# A minibinder interface on a bacterial SEC-C domain-containing protein

Target, a bacterial SEC-C domain-containing protein: MEKEILLKEIENTNHLNELYQLWNEFKAYLENQPSLLELGQLFGFNYHLQEKFNQLSQLFIQEKKYQESIEFHQDFMNYFKDDKYLCPFYKNLALSYFYQDNDQGISYFQELLERYPYDYEIMDAYFSCLYKQNNLQELKNMIQKHLPLSIEYNIETENIIHHVIELFKAINEEELALQYAQIEKQQNDFGKKKPTKVIKVGRNDPCPCGSGKKYKKCCGK

Starting binder, 63 residues: QVPRLDVKEIFRANPDQSRFHRQDFKDYIEELRAAGDYDYADEVEEEKEAAERAYMARRAAER

Folding the sequences together gives this model.
Amino acid sequence: MEKEILLKEIENTNHLNELYQLWNEFKAYLENQPSLLELGQLFGFNYHLQEKFNQLSQLFIQEKKYQESIEFHQDFMNYFKDDKYLCPFYKNLALSYFYQDNDQGISYFQELLERYPYDYEIMDAYFSCLYKQNNLQELKNMIQKHLPLSIEYNIETENIIHHVIELFKAINEEELALQYAQIEKQQNDFGKKKPTKVIKVGRNDPCPCGSGKKYKKCCGK
Amino acid sequence: QVPRLDVKEIFRANPDQSRFHRQDFKDYIEELRAAGDYDYADEVEEEKEAAERAYMARRAAER
């Protein structure tokens, strides 16, 4: 299939079997084990290839095809540099191991968090697995260890913080749930919050030349 | 030469703020700057920041 047509089909395909077939055609264009980060630069930022391949990765789990998932992830990882940008795929491989063999999955999650201690998606999936095992004391201990109350509330952490609040409620740890709930409130309301835009002239600030135009439409053009 | 993508349309059509999407357009901004297209790089950065703020506001309203 011609490369541009293949990229458009990947972009528009949302079903497991079709998207997996498109991956098997696409991998012929991968040379020298690029970083997953480089896909936008190599093939175009508008195709969202990283997200589409992560969607494929998730579809195996959603459809409970765990052995096929393991095989896909092992194949996929051979085409890319082993770096932190593969972490979403490491997470889904760990989930696939977990659903076949809980202890294997847990051990792999622990290994991943040794290597990538600040990957909040791996961390969140690990907590979900501990909860599913009913390993509630370990869940409580691991949340407090990996996601301490000093964590910043932002676009990267909001999902896991809210999930942790619900996990603490579900295990009858109401005081901890309230403490984690305060993280968002402290960062939204009490003084410090406005984005600080002032160390240099912002694009939307009045231009320092005195024209009255925004910087982006005057000296920043 | 780095092509000028229609980022307003791309961001409108893809309102989720996955880690991949955010990283892709951070890198696109850097490529535009490396190629000397500073004006469009700044426009993309503004659109990216606005999309991220809109996402966070939407998430807060859903909760």

The site ran from a partly hydrophobic patch at target L37 and F45, past P88 and the acidic D119 and E121, to I155 and its acidic neighbours E156 and E158. Binder helix 2 spanned these areas, while helix 3 and the tail lay along target I155 to H162. All structures and binding effects described here were predicted by computation, not measured. Each mutant was compared with its parent, the best design up to that point.

## Helix 3 and the patch around target F45

The mutant with E46S and E52M ranked far lower than its parent, the starting design. It could not be placed reliably on the target. In the parent, binder E52 had rested against target I155 while E46 had no lasting partner, so E52M was the likelier cause, though the changes were not separated.

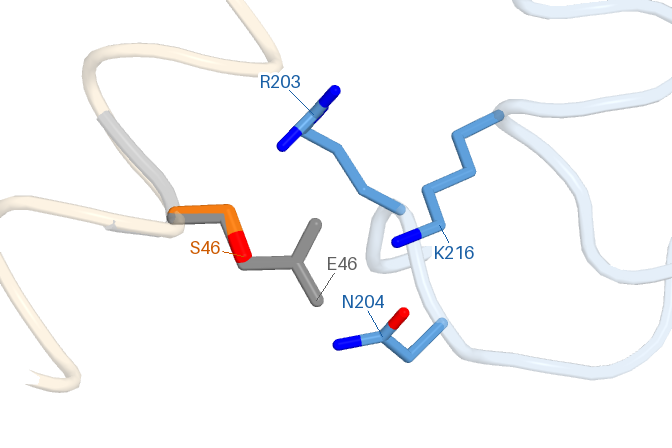
E46S with the mutant overlaid on the parent's pose, showing the old side chain in gray, the new one in orange and target R203, N204 and K216 in blue. Only one of the repeated predictions is pictured each time, with dashes for its possible hydrogen bonds; the text goes by what most predictions agree on, which may be fewer bonds.

With P3E and D24F, predicted binding was stronger, and this mutant became the parent. Binder D24 had lain against target F45 and hydrogen-bonded to Q50; the phenylalanine instead packed against target L36, G40 and F45. Binder E3 only grazed target L37, so covering a hydrophobic patch with a ring probably explained more of the gain. The binder also shifted, bringing its F20 and D27 to target Y85 and its Q23 to target K84.

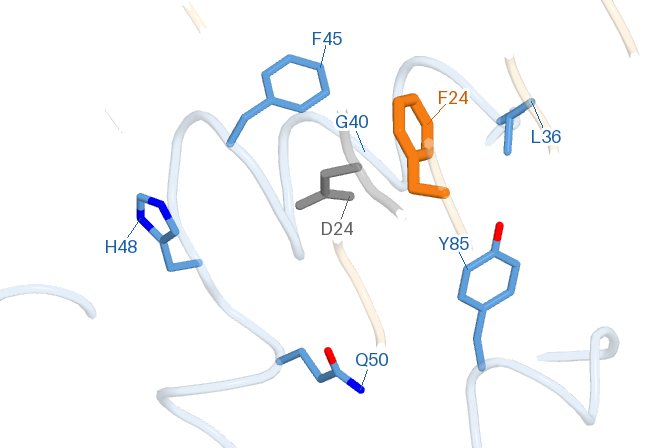
D24F among target L36, G40, F45, H48, Q50 and Y85.

I10E and N14H left the ranking about the same and were not kept. Binder I10 and N14 had both touched target F45, and N14 had hydrogen-bonded to that residue's backbone and to target H48. Their replacements merely brushed target Y47. In the altered pose, binder H21 packed and hydrogen-bonded with Y47, which may have offset the losses.

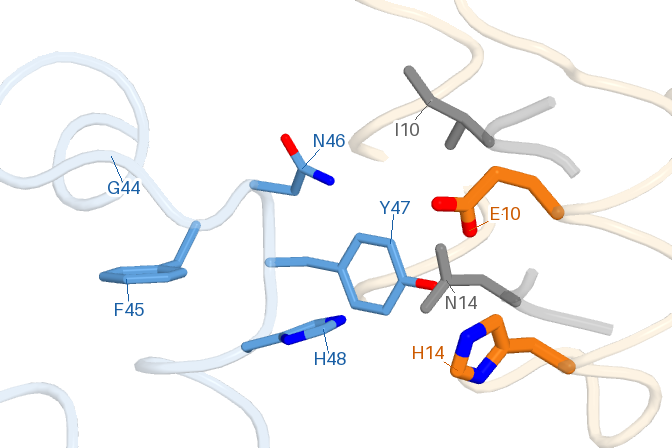
N14H and I10E beside the target stretch from G44 to H48.

## Helix 3 along target I155 and E158

Predicted affinity was essentially unchanged by R53E and R59I, so the parent stayed. Binder R59 had formed a salt bridge with target E158 and a hydrogen bond with N159, whereas isoleucine simply packed against E158. Binder position 53 lost a faint contact with target F190. Packing may have made up for polar bonds that, if exposed to water, were worth little.

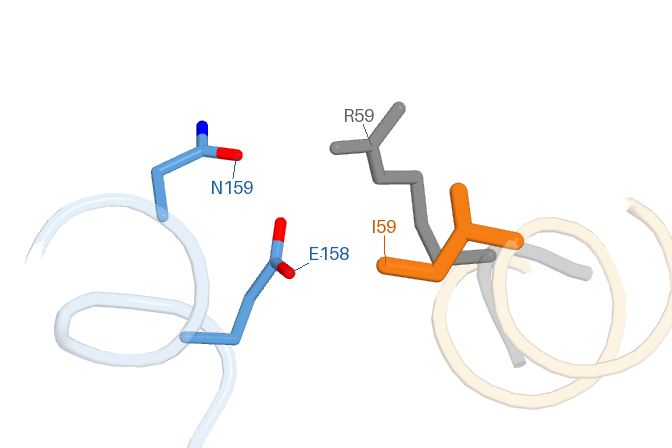
R59I next to target E158 and N159.

The modelled interface deteriorated with E31M, D42E, E46W and M56G. Binder M56 had lain across target N154, I155, E158 and F190, and glycine, lacking a side chain, only skimmed F190 and G191. That lost packing was a plausible cause, but binder position 31 also let go of target L36, and position 42 of target R203. The new tryptophan found no steady partner.

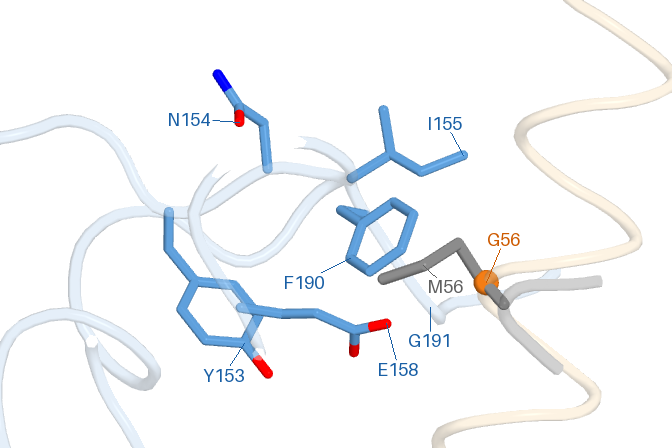
M56G with target Y153, N154, I155, E158, F190 and G191.

A mutant carrying D42N and Y55F ranked about level with the parent and was set aside. Binder F55 met target I155 just as the tyrosine had, suggesting that this contact needed no hydroxyl. Binder N42 gave up the aspartate's contact with target R203 at no evident cost.

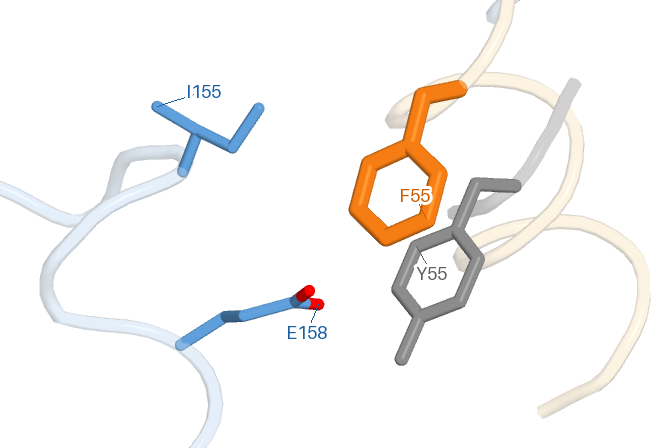
Y55F beside target I155 and E158.

## The binder's loops and the start of helix 2

E3M with Q17N made no appreciable difference to predicted binding, and neither was carried forward. Both binder positions sat in loops at the edge of the interface. Methionine lost the glutamate's glancing contact with target L37, and asparagine touched target I155 as lightly as glutamine had.

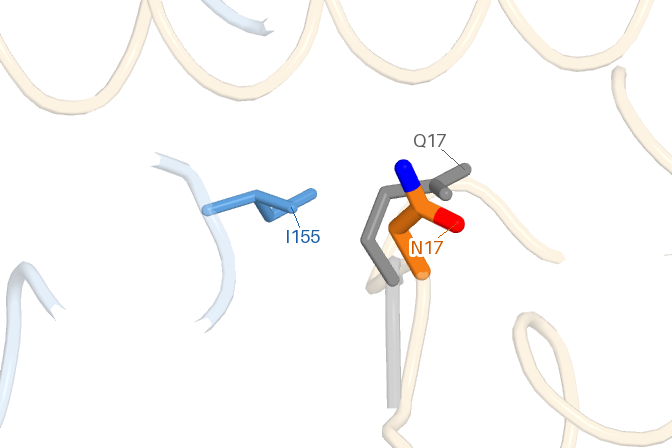
Q17N near target I155.

Pairing Q17N with Q23Y gave a mutant expected to be a much weaker binder. Binder Q23 had packed against target K84 and Y85; tyrosine kept Y85 and hydrogen-bonded to target E156, but the pose moved and binder F20 left Y85. Since Q17N had been tolerated in the previous mutant, the bulky ring was the probable cause, apparently displacing the helix despite its new bond.

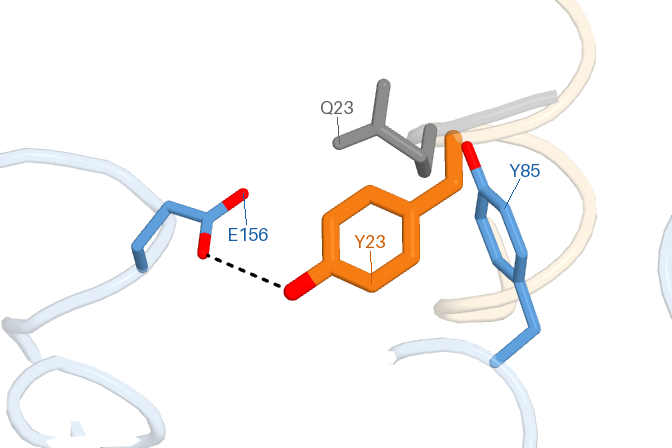
Q23Y with target Y85 and E156, the parent overlaid on the mutant's pose.

Together, Q23L, Y28F, R53M and R63E lowered predicted affinity. Binder L23 held target Y85 but not K84, F28 lost a slight touch on target L36, and M53 reached target P195. In the tail, reversing the charge of binder R63 removed its hydrogen bonds to target N159 and H162. The binder also settled with its E52 close to target E156, so repulsion from this acidic region may have added to the loss.

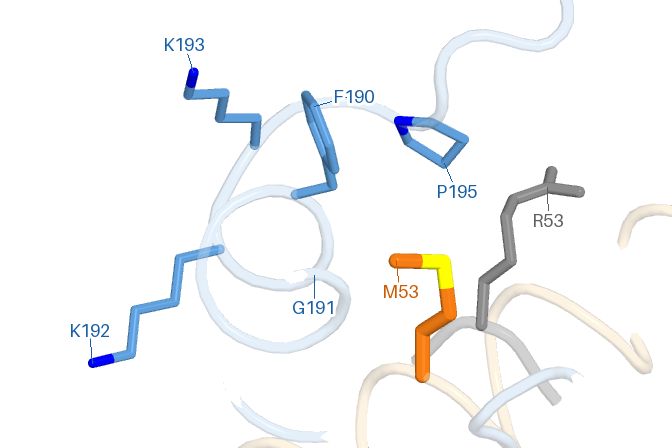
R53M alongside target F190, G191, K192, K193 and P195.

The combination of R19K, R22Q, F24Y and D42E ranked lower. Binder R19 had packed against target P88 and bridged both D119 and E121, while lysine paired with D119 alone. As the pose changed, binder Y24 lay against target N46 and Y47 instead of the hydrophobic patch, perhaps because its hydroxyl was costly to bury there. Binder Q22 still met target I155 and E42 gained a salt bridge to target R203, leaving positions 19 and 24 as the main suspects.

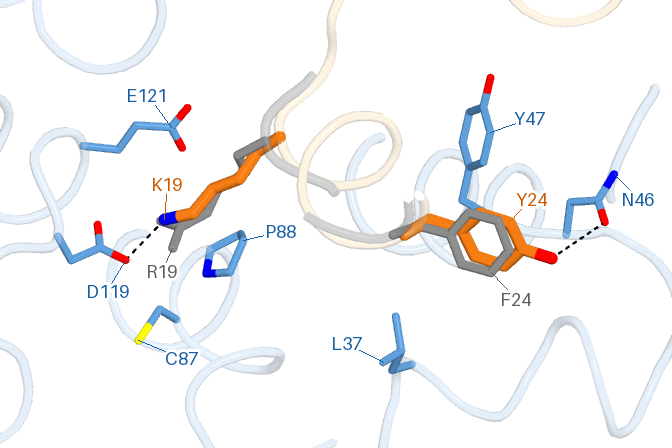
F24Y and R19K with target L37, N46, Y47, C87, P88, D119 and E121.

After R19H and R63N, predicted binding was far weaker. Binder H19 stayed against target P88 but made no salt bridge to D119 or E121, consistent with a shorter, mostly uncharged side chain. Binder N63 no longer reached target N159 or H162. The loss of either arginine could have contributed.

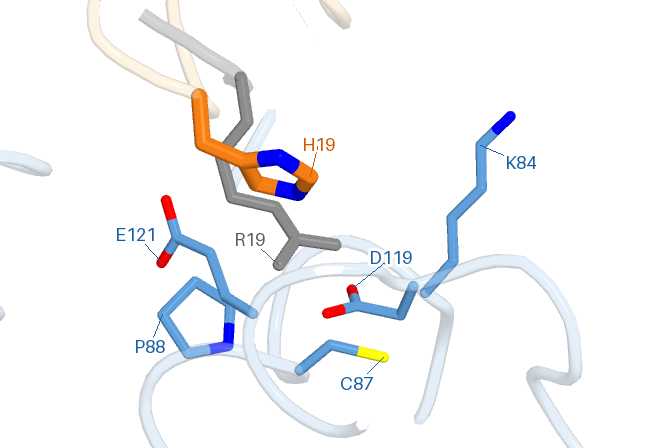
R19H amid target K84, C87, P88, D119 and E121.

## Helix 2 and its flanks, from target L37 to E156

H21I and K26R improved the modelled interface, and both passed into a new parent. Neither original residue had held a steady contact. Binder R26 now formed a salt bridge with target E156, plausibly through arginine's longer reach, while I21 lightly touched target F45 and E51. An accompanying shift gave the backbone of binder A13 a hydrogen bond to target H48 and brought binder F24 onto target Q41, so the salt bridge could not take sole credit.

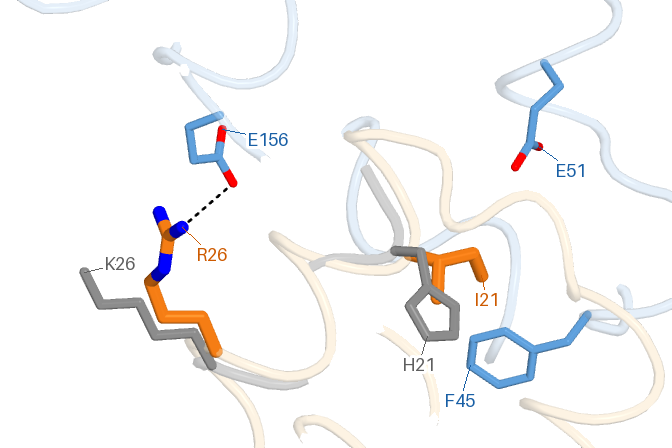
H21I and K26R with target F45, E51 and E156.

The S18A and F24V mutant ranked far lower than that parent. No dependable bound arrangement emerged, so only the old contacts offered clues. Binder S18 had hydrogen-bonded to target E51, and F24 had covered target L37, Q41 and F45. Alanine lacked the hydroxyl, and valine, smaller and less suited to a helix, probably could not span the patch.

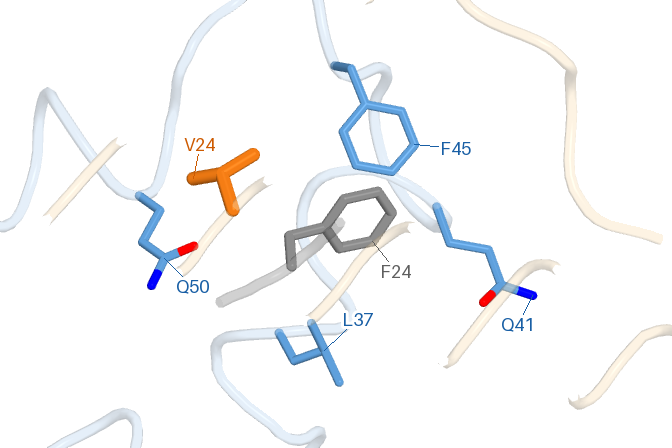
F24V with target L37, Q41, F45 and Q50.

Predicted affinity was lower with R19Y and E52R. Binder Y19 hovered at the edge of target K84, Y85 and P88, with no charge to offer D119 and E121. Binder R52 lost the glutamate's packing against target I155 and found no salt bridge despite the acids nearby. Binder F20 also parted from target N54, and M56 from target E158, suggesting a wider loosening.

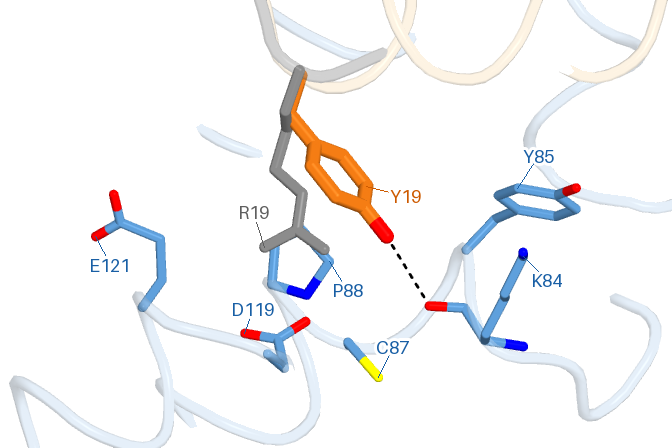
R19Y near target K84, Y85, C87, P88, D119 and E121.

The mutant with Q17L, F25M, D27N and E46A was expected to be a stronger binder and became the parent. The contacts did not readily explain why. Binder N27 kept target L37 but lost a hydrogen bond to target Y85, L17 still only grazed target I155, and M25 and A46 had no steady target partner. Elsewhere, binder L5 moved from target F45 to Q41, and R59 added packing against target E158.

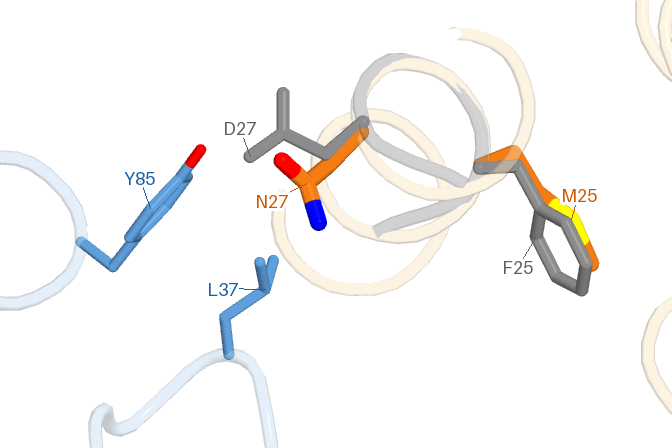
D27N and F25M with target L37 and Y85.

With R22S and M56Q, the modelled interface deteriorated sharply. Binder R22 had leaned on target I155 and formed a salt bridge with E156; serine offered only a hydrogen bond to E156. The polar Q56 kept none of methionine's packing against target N154, I155 and E158. Loosening both holds may have let the binder slide, as its R19 left target P88 and its N14 lost the bond to the backbone of target F45.

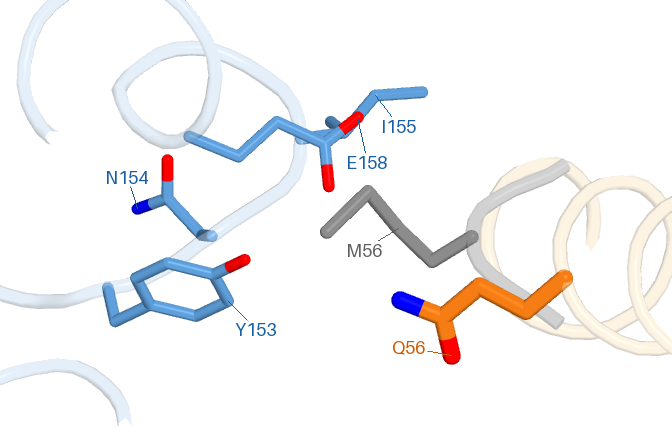
M56Q beside target Y153, N154, I155 and E158.

F20L and R26L made predicted binding much weaker. Binder F20 had nestled among target L36, Q50, E51, N54, P88 and F89. Leucine retained target L36 and Q50 and picked up L37 and Y85 but lost the rest, as though too small for the pocket. Binder L26 could not form the salt bridge to target E156, so both changes may have been costly.

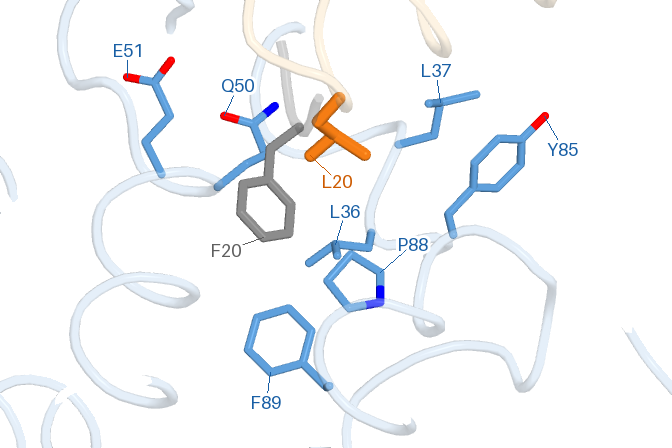
F20L among target L36, L37, Q50, E51, Y85, P88 and F89.

## The interface as a whole

The best design carried P3E, Q17L, H21I, D24F, F25M, K26R, D27N and E46A. It ranked far higher than the start, and its interface was predicted with confidence.

Its sequence: QVERLDVKEIFRANPDLSRFIRQFMRNYIEELRAAGDYDYADEVEAEKEAAERAYMARRAAER

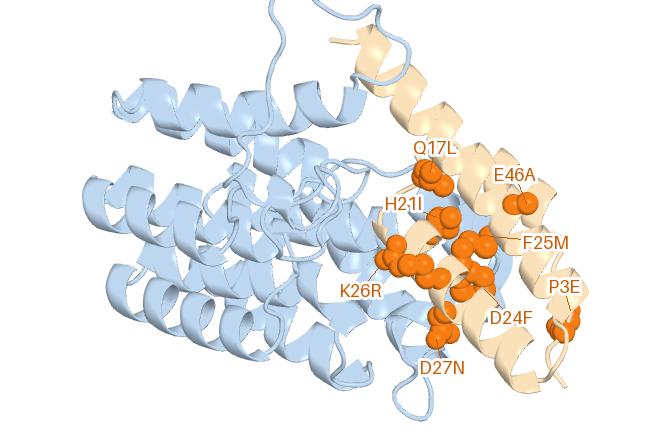
The whole final complex, with the target in pale blue, the binder in pale orange and side chains that differ from the start as orange spheres.

The predictions favored a binder whose helix 2 combined aromatic packing with positive charge. Phenylalanine at position 20 filled the pocket by target P88 and F89, and another at 24 covered target L37, Q41 and F45. Arginine at 19 paired with target D119 and E121, and arginines at 22 and 26 with target E156. Supporting these were binder S18, bonded to target E51; E52, M56 and a ring at 55, packed around target I155; and R63, reaching target E158 and H162. Binder positions 3, 10, 14, 17 and 59 appeared more forgiving.

Because changes always came in groups, these preferences remained inferences. On the binder, the predictions argued against smaller aliphatic residues at 20 or 24, tyrosine at 23 or 24, replacing the arginines at 19, 22, 26 or 63, removing the hydroxyl at 18, and giving up the packing at 52 or 56.